# Tuning a minibinder against an SV2A/B/C luminal domain-containing protein

The target, an SV2A/B/C luminal domain-containing protein from Bacteroidota, or possibly one domain of it: MYKNKAFDAQSWPLPDTEFENCTFTGCTFNQTDLSGFEFKDCSFHSCDLSMVKLEAAVLHGVLFENCKLIGTDFSKVSRFLFTISFRKSILDYCLFHKTNLKKTTFDHCSLRETIFAEADLTEAKFPQSDLTDATFEHCNLMSADFRTAQNYTIDTSQNRVKNARFAYPGVLGLLKHLGIALEND

The starting design, a 64-residue minibinder: SRYLIALQTGKFIFNFKVAKLIEKARREGLSEEEFQKEYERILERMAELFKESGIPLEKLFEPD

Predicted complex (target, then binder):
């Protein structure tokens, strides 16, 4: 186990599978297998974690800032104390199928083509994030905050949206599935 | 290997998106033309993802 360490431009493979209060900066771990790894109170800064395998990985209090996480599957992470946050990160094509994302913040993120199928996004926040072509199917979005989120399409007949917060013009994304003409007059 | 992990993940993403398209088609009664258009869009997006990951698109259609 590594505790309280900074890893700068660390090459794969990592020296251990358990890390607590560690920082990873400029690391290139794309397309690696992190299954069963444990990260507690860790942060990743300017790292590439695209298309990594996370089966049974423990992500407890993990921050991803300015990271590339393209095509990463979060659906099989350990549910044990799972808490993550994202800031200024690229999450395009991520999978969050059946993932517990309550109170999760996606701050200034790209979430293009990301799949939130059957996810719990209760009280999640998407400040300044791009949700172009993101999928929301059978999600719990109660009290989620979309006020500054952009380009979402959410079918309110398929998702629980009670008390969710929206603002103009993004709120028009609740109408896109209807096939209506939206005009600017 | 990194290649195999990325390929497995990409195949999962593709199959998940296609399964969701099939569900939508059954629920909404999509025409063959509408289905084909959305399927081709999925392929275009997978091509973008695989290009970023260094995997030839044709690998989606090969058995494991």
């Amino acid at each position: 186990m590594y505790k309280n360490k900074a890893f700068d431009a660390q090459s794969w493979p990592l020296p251990d599978t358990e890390f607590e209060n560690c920082t990873f900066t400029g690391c290139t771990f794309n397309q690696t297998d992190l299954s069963g790894f444990e990260f507690k109170d860790c942060s990743f800064h300017s790292c590439d974690l695209s298309m990594v395998k996370l089966e049974a990985a423990v992500l407890h209090g993990v921050l991803f800032e300015n990271c590339k996480l393209i095509g990463t599957d979060f659906s099989k992470v350990s549910r044990f104390l799972f808490t993550i946050s994202f800031r200024k990160s690229i999450l395009d094509y991520c999978l969050f199928h059946k993932t517990n994302l309550k109170k999760t913040t996606f701050d200034h993120c790209s979430l293009r083509e990301t799949i939130f199928a059957e996810a719990d996004l209760t009280e999640a926040k998407f400040p300044q994030s791009d949700l172009t072509d993101a999928t929301f199917e059978h999600c719990n979005l109660m009290s989620a905050d979309f006020r500054t989120a952009q380009n979402y399409t959410i079918d309110t007949s398929q998702n629980r949206v009670k008390n969710a917060r929206f603002a103009y013009p993004g709120v028009l994304g609740l109408l896109k599935h209807l096939g209506i003409a939206l005009e600017n007059d | 290997s990194r290649y195999l992990i990325a390929l497995q993940t990409g195949k999962f993403i593709f199959n998940f998106k296609v399964a969701k398209l099939i569900e939508k088609a059954r629920r909404e009664g999509l025409s063959e033309e509408e289905f084909q258009k959305e399927y081709e869009r999925i392929l275009e997006r997978m091509a973008e993802l695989f290009k970023e990951s260094g995997i030839p698109l044709e690998k989606l259609f090969e058995p494991d």

The site is a stretch of the target's loops and strands. Toward one end lie Gln31 and Met51, the middle offers the nonpolar surfaces of Tyr93, Leu95 and Ile115, and the other end carries the acids Glu113, Asp133 and Glu137. The binder lays two helices across it. Helix 1 runs from Arg2, beside the target's Gln31, to Glu23, beside its Glu137, while helix 2 reaches from the acids back toward the target's Met51 and Lys68.

Every structure and binding outcome here is a computer prediction, not a measurement. Each mutant is made from the best design so far, the incumbent, and compared with it. Mutations always refer to binder residues.

## 1. S53A

As a variant of the starting design, S53A is predicted to be a stronger binder. Ser53, on helix 2, only grazes the target's Gln31 and Met51. Alanine packs against Met51, and its backbone forms a hydrogen bond with Gln31.

Dropping the hydroxyl leaves a small nonpolar side chain that favors helices, and this probably lets the binder settle closer to the methionine. S53A is carried forward.

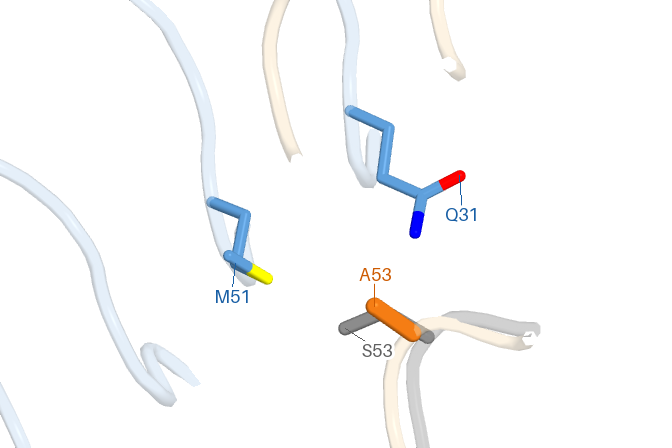
S53A beside the target's Gln31 and Met51, with the old side chain in gray, the new one in orange and target residues in blue. The close-ups each come from a single predicted structure, whose polar contacts are dashed; some don't hold up in repeat predictions, and the text doesn't count them.

## 2. E23R

With E23R, the modelled binder outperforms the incumbent by a wide margin. Glu23, on helix 1, holds a negative charge close to the target's Glu137. Arginine forms a salt bridge with that same residue, and turning repulsion into attraction is the likely source of the gain.

Nearby, the binder's Lys20 gives up its own salt bridge to Glu137 and hydrogen bonds to the target's Thr135 instead. E23R joins the incumbent.

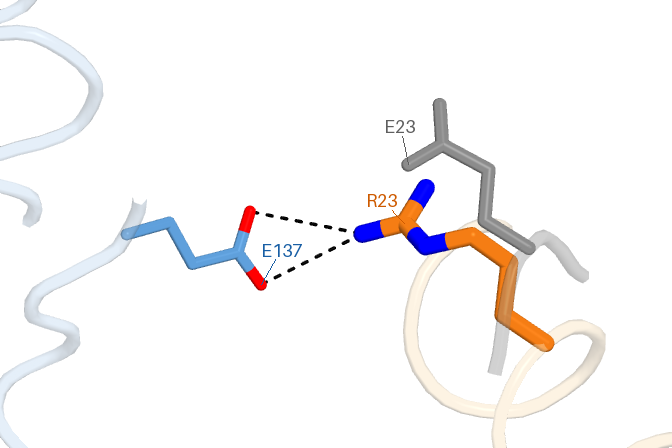
E23R and the target's Glu137.

## 3. I13V + F16K + R45Y

The predictions suggest that the I13V + F16K + R45Y mutant binds far less strongly than the incumbent. On helix 1, Ile13 packs against the target's Tyr93 and Leu95, and Phe16 against its Ile115, Ala117 and Thr135. On helix 2, Arg45 rests on the target's Tyr93 and pairs with its Glu113.

The mutant has no reliable placement on the target, so its contacts can't be read. Shrinking one nonpolar side chain, charging another and swapping arginine for a ring could each contribute. None is kept.

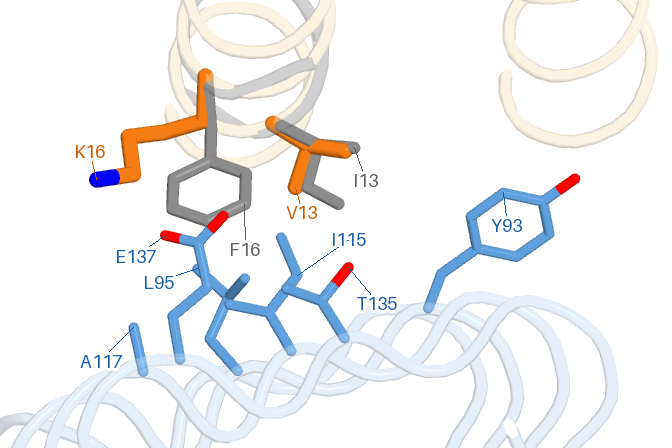
F16K and I13V overlaid on the incumbent's pose, with the target's Tyr93, Leu95, Ile115, Ala117, Thr135 and Glu137.

## 4. K17H + R41H + A53S

Let's talk about K17H + R41H + A53S. The combination is predicted to hurt binding badly. In the incumbent, Lys17 on helix 1 forms a salt bridge with the target's Glu113, Arg41 on helix 2 forms one with its Asp133, and Ala53 sits against its Met51.

Histidine is shorter than lysine or arginine and mostly uncharged at neutral pH, so it is probably a poor partner for these acids. A53S also undoes the first mutation. With no dependable pose, the blame can't be divided, and the incumbent stands.

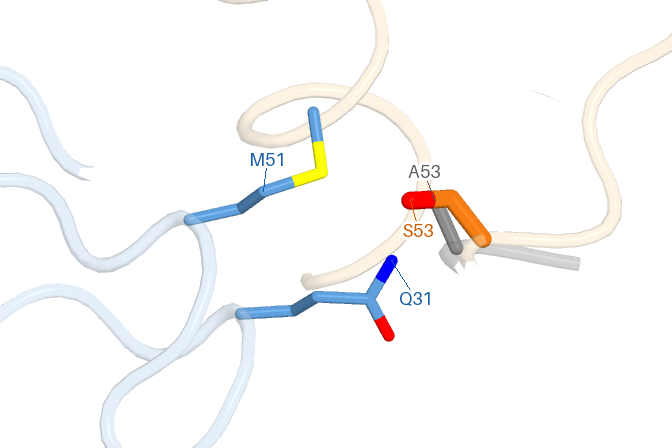
A53S beside the target's Gln31 and Met51.

## 5. T9I + K20F

T9I + K20F is expected to be a much weaker binder than the incumbent. Both positions are on helix 1, where Thr9 packs against the target's Leu95 and Lys20 hydrogen bonds to its Thr135.

Each mutation replaces a polar side chain with a nonpolar one. No trustworthy complex emerges, and the old contacts alone don't explain so large a drop. The pair is set aside.

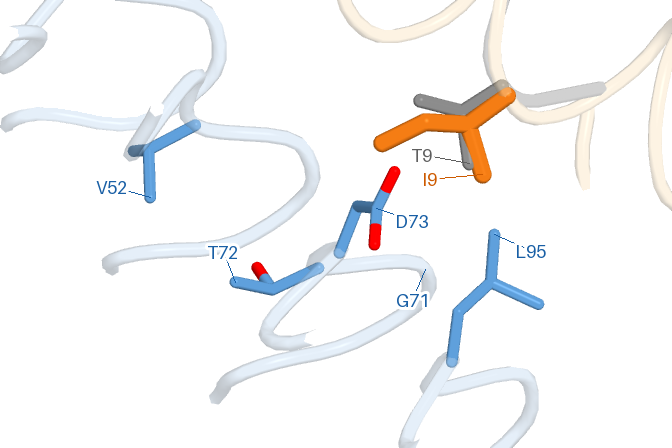
T9I overlaid on the incumbent's pose, with the target's Val52, Gly71, Thr72, Asp73 and Leu95.

## 6. R45Y

With R45Y alone, the binder is computed to fall far short of the incumbent. Arg45 packs against the target's Tyr93 and Glu113, makes a backbone hydrogen bond to the former and forms a salt bridge with the latter. Tyrosine merely brushes Tyr93, and the binder adopts a different pose.

A broad, rigid ring may not fit where a flexible chain does. R45Y could therefore account for mutant 3's result by itself, though that doesn't clear the other mutations there. Arg45 stays.

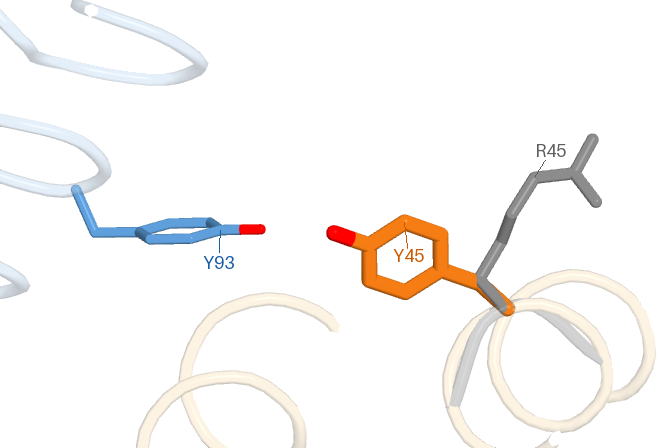
R45Y and the target's Tyr93, with the incumbent laid onto the mutant's pose.

## 7. A53N

The A53N mutant appears, in the model, to bind much less strongly than the incumbent. Like alanine, asparagine packs against the target's Met51 and keeps the backbone hydrogen bond to its Gln31. The binder's Glu52 loses touch with Met51, while its Thr9 picks that residue up.

These small shifts don't explain the size of the loss. Asparagine is larger, more polar and less suited to a helix than alanine, any of which might count against it. Ala53 is retained.

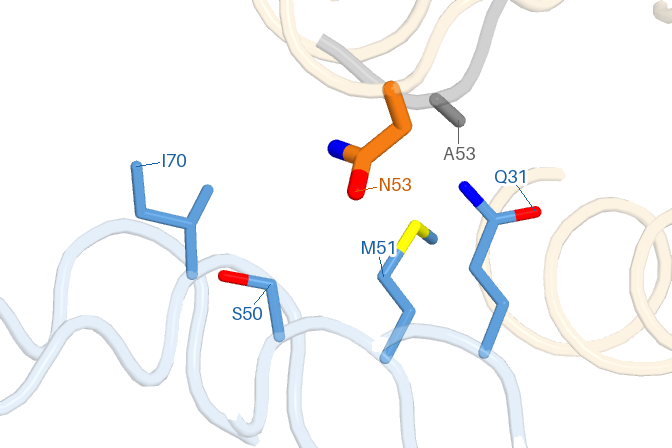
A53N among the target's Gln31, Ser50, Met51 and Ile70.

## 8. E48K + L49M + A53I

Next comes E48K + L49M + A53I, all on helix 2. Predicted binding suffers heavily. Position 48 hardly reaches the target's Tyr93 as either glutamate or lysine, and Met49 packs against that ring as Leu49 does. Ile53 still meets the target's Met51 but loses the backbone hydrogen bond to its Gln31.

The binder's Arg45 also lets go of Tyr93, gaining a salt bridge to the target's Asp133. A branched side chain at 53 may nudge the helix out of place, which would fit the preference for alanine so far, but this mutant doesn't isolate it. All three mutations are dropped.

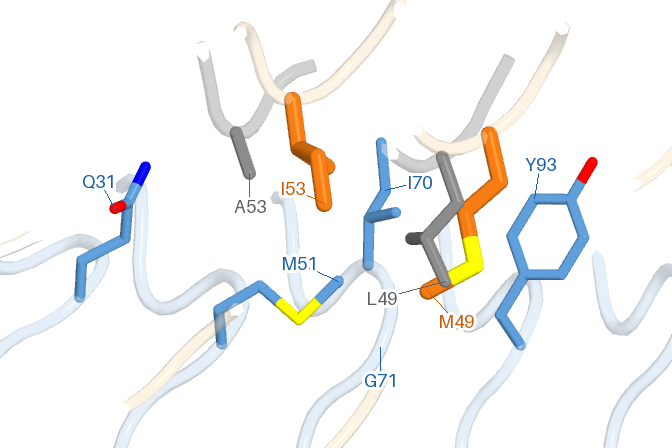
L49M and A53I with the target's Gln31, Met51, Ile70, Gly71 and Tyr93.

## 9. R41K + R45Q

R41K + R45Q makes for a far weaker predicted binder than the incumbent. The two helix 2 arginines form salt bridges with the target's Asp133 and Glu113, respectively. Neither replacement holds a lasting contact, and the binder shifts to another pose.

Lysine keeps the charge but lacks arginine's reach and its broad hydrogen-bonding tip, while glutamine is shorter and neutral. Either change, or both, may loosen the hold on the acids. The incumbent keeps its arginines.

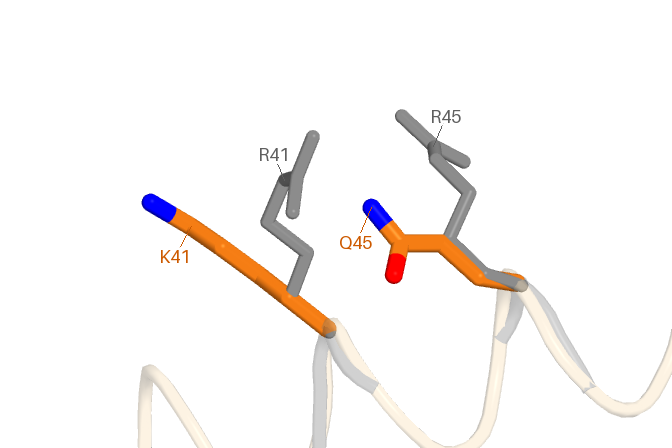
R45Q and R41K with the incumbent laid onto the mutant's pose, where no target residue is close enough to be drawn.

## 10. I5V + R45F + E52D

Carrying I5V + R45F + E52D, the modelled binder greatly underperforms the incumbent. Ile5, early in helix 1, packs against the target's Asp33 and Lys53. Glu52, on helix 2, lies on the target's Met51 and Ile70 and pairs with its Lys68, though it also sits near the like charge of its Asp48.

Both side chains get shorter, and Arg45, the partner of the target's Glu113, again becomes aromatic. The pose is too uncertain to interpret. R45F is a natural suspect after R45Y, but it isn't tested alone. Nothing is carried forward.

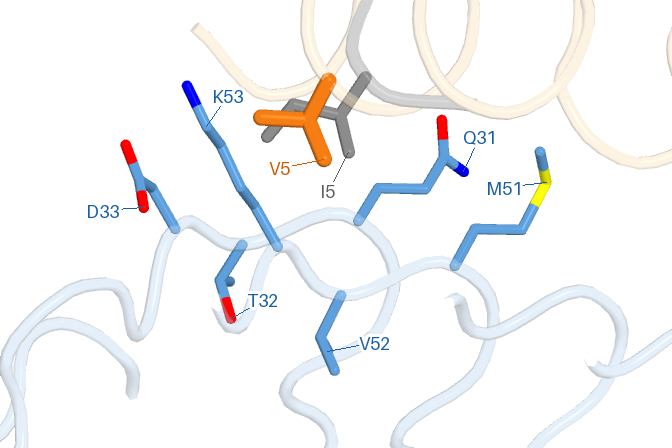
I5V with the target's Gln31, Thr32, Asp33, Met51, Val52 and Lys53.

## 11. Q8E + T9I + E52F

It seems from the prediction that Q8E + T9I + E52F binds more strongly than the incumbent. Gln8, on helix 1, has no stable partner, whereas glutamate forms a salt bridge with the target's Lys53. Position 9 trades the target's Leu95 for its Met51 and Asp73. Phe52 packs against the target's Ser50, Lys68 and Ile70, giving up the salt bridge to Lys68 but also ending the repulsion from Asp48.

A new charge pair and more nonpolar packing are both plausible gains, and no single mutation can claim the credit. T9I also appeared in mutant 5, so isoleucine is evidently acceptable here in the right company. This mutant becomes the incumbent.

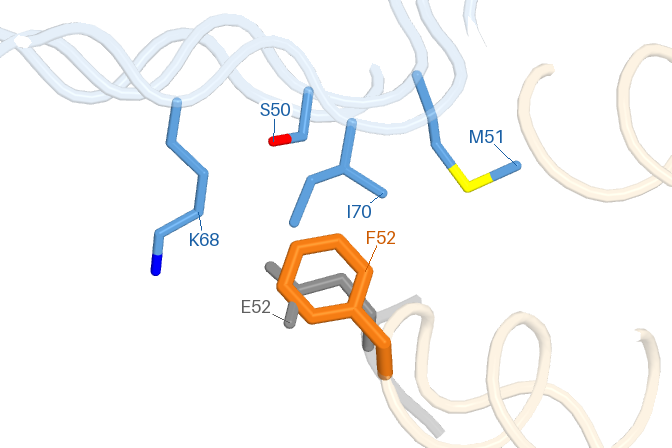
E52F with the target's Ser50, Met51, Lys68 and Ile70.

## 12. E8G + I13H + R27I

Now consider E8G + I13H + R27I, all on helix 1. Together they reduce predicted binding. Gly8 loses the salt bridge to the target's Lys53, and Ile27 loses arginine's faint contact with its Gln158. His13 keeps isoleucine's packing on the target's Tyr93 and Leu95, adding contact with Ile115 and a hydrogen bond to the Tyr93 backbone.

Those extra contacts don't deliver a net gain. The missing charge pair, glycine's tendency to loosen helices and the cost of burying a polar ring are all possible reasons. The incumbent is unchanged.

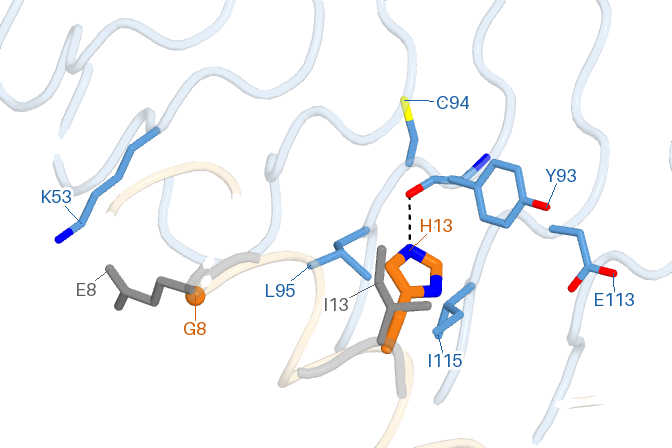
I13H and E8G with the target's Lys53, Tyr93, Cys94, Leu95, Glu113 and Ile115.

## 13. F12K + K20F

As a variant of the incumbent, F12K + K20F is a stronger binder in the model. Phe12, on helix 1, packs against the target's Leu95 and His97. Lysine keeps the Leu95 contact and adds a salt bridge to the target's Asp73, a good match for its nonpolar stem and charged tip. Phe20 gives up the hydrogen bond to the target's Thr135 and packs against Thr135 and Glu137.

The two mutations are carried forward, and their contributions can't be separated. The design now contains both T9I and K20F, the pair that fared so poorly in mutant 5, which suggests that their effect depends on the surrounding residues.

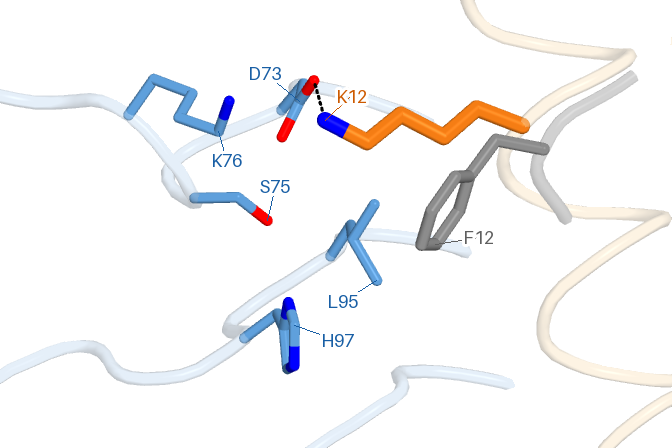
F12K with the target's Asp73, Ser75, Lys76, Leu95 and His97.

## 14. R45L

With R45L, the binder is predicted to perform much like the incumbent. Leucine still packs against the target's Glu113, but arginine's salt bridge and its contacts with the target's Tyr93 are gone.

The salt bridge thus looks dispensable, at least in this design. Earlier losses at position 45 may owe more to shape or to accompanying mutations than to charge, or the interface may have become more forgiving. With no clear gain, Arg45 stays.

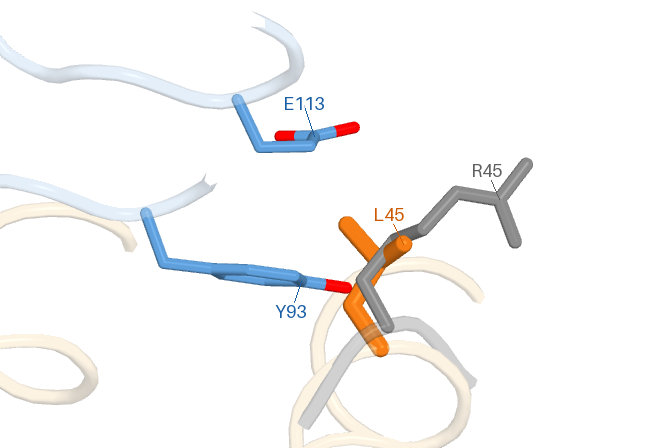
R45L beside the target's Tyr93 and Glu113.

## 15. R2M

The R2M mutant looks set to bind about as strongly as the incumbent, according to the prediction. Arg2, at the start of helix 1, hydrogen bonds to the target's Asn30 and Gln31 and packs against the latter. Methionine only skims Gln31, while the binder's Ala53 regains a backbone hydrogen bond to it.

Hydrogen bonds at the edge of an interface compete with water, which may be why these are worth so little. R2M is not adopted.

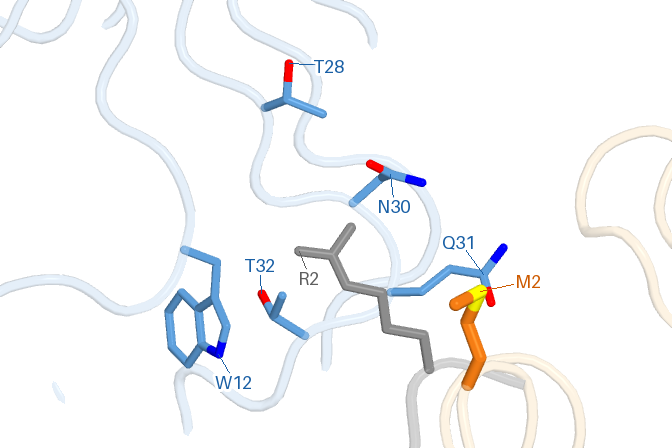
R2M with the target's Trp12, Thr28, Asn30, Gln31 and Thr32.

## The resulting design

The best design overall is mutant 13, which carries Q8E + T9I + F12K + K20F + E23R + E52F + S53A. It is predicted to bind far better than the starting design, and its interface is modelled with confidence.

Its sequence: SRYLIALEIGKKIFNFKVAFLIRKARREGLSEEEFQKEYERILERMAELFKFAGIPLEKLFEPD

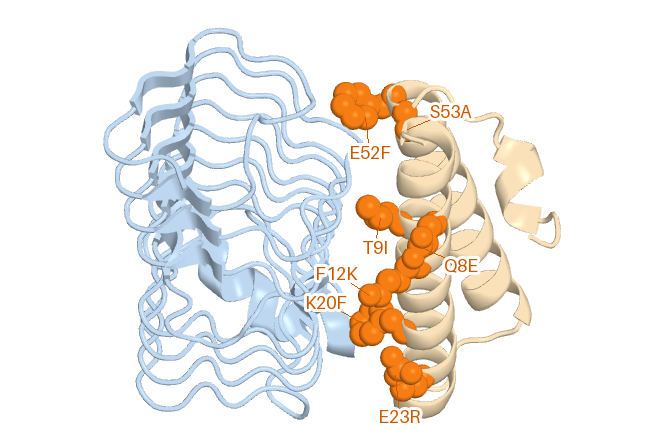
The final complex, with the target in pale blue, the binder in pale orange and the side chains that differ from the start as orange spheres.

## What this target wants from a binder

The predictions favor a nonpolar core flanked by matched charges. The binder's Ile5, Ile9, Ile13, Phe16 and Leu49 cover a track running from the target's Gln31 and Met51 across Tyr93 to Leu95 and His97, and Phe52 and Phe20 extend it on either side. Position 53 does best with a small nonpolar residue, alanine, against the target's Met51.

Among the charges, the clearest preference is for arginine at 23, facing the target's Glu137. The favored design also sets Lys17 and Arg41 against the target's Glu113 and Asp133, Lys12 against its Asp73, and Glu8 against its Lys53, although these positions were changed only in combination. Position 45 accepts arginine or leucine in the final design, and position 2 arginine or methionine.

The predictions argue against an acid at 23, an aromatic ring at 45, and polar or bulkier side chains at 53. They also advise caution in shortening the basic residues that face the target's acids, and in judging any mutation by a single combination.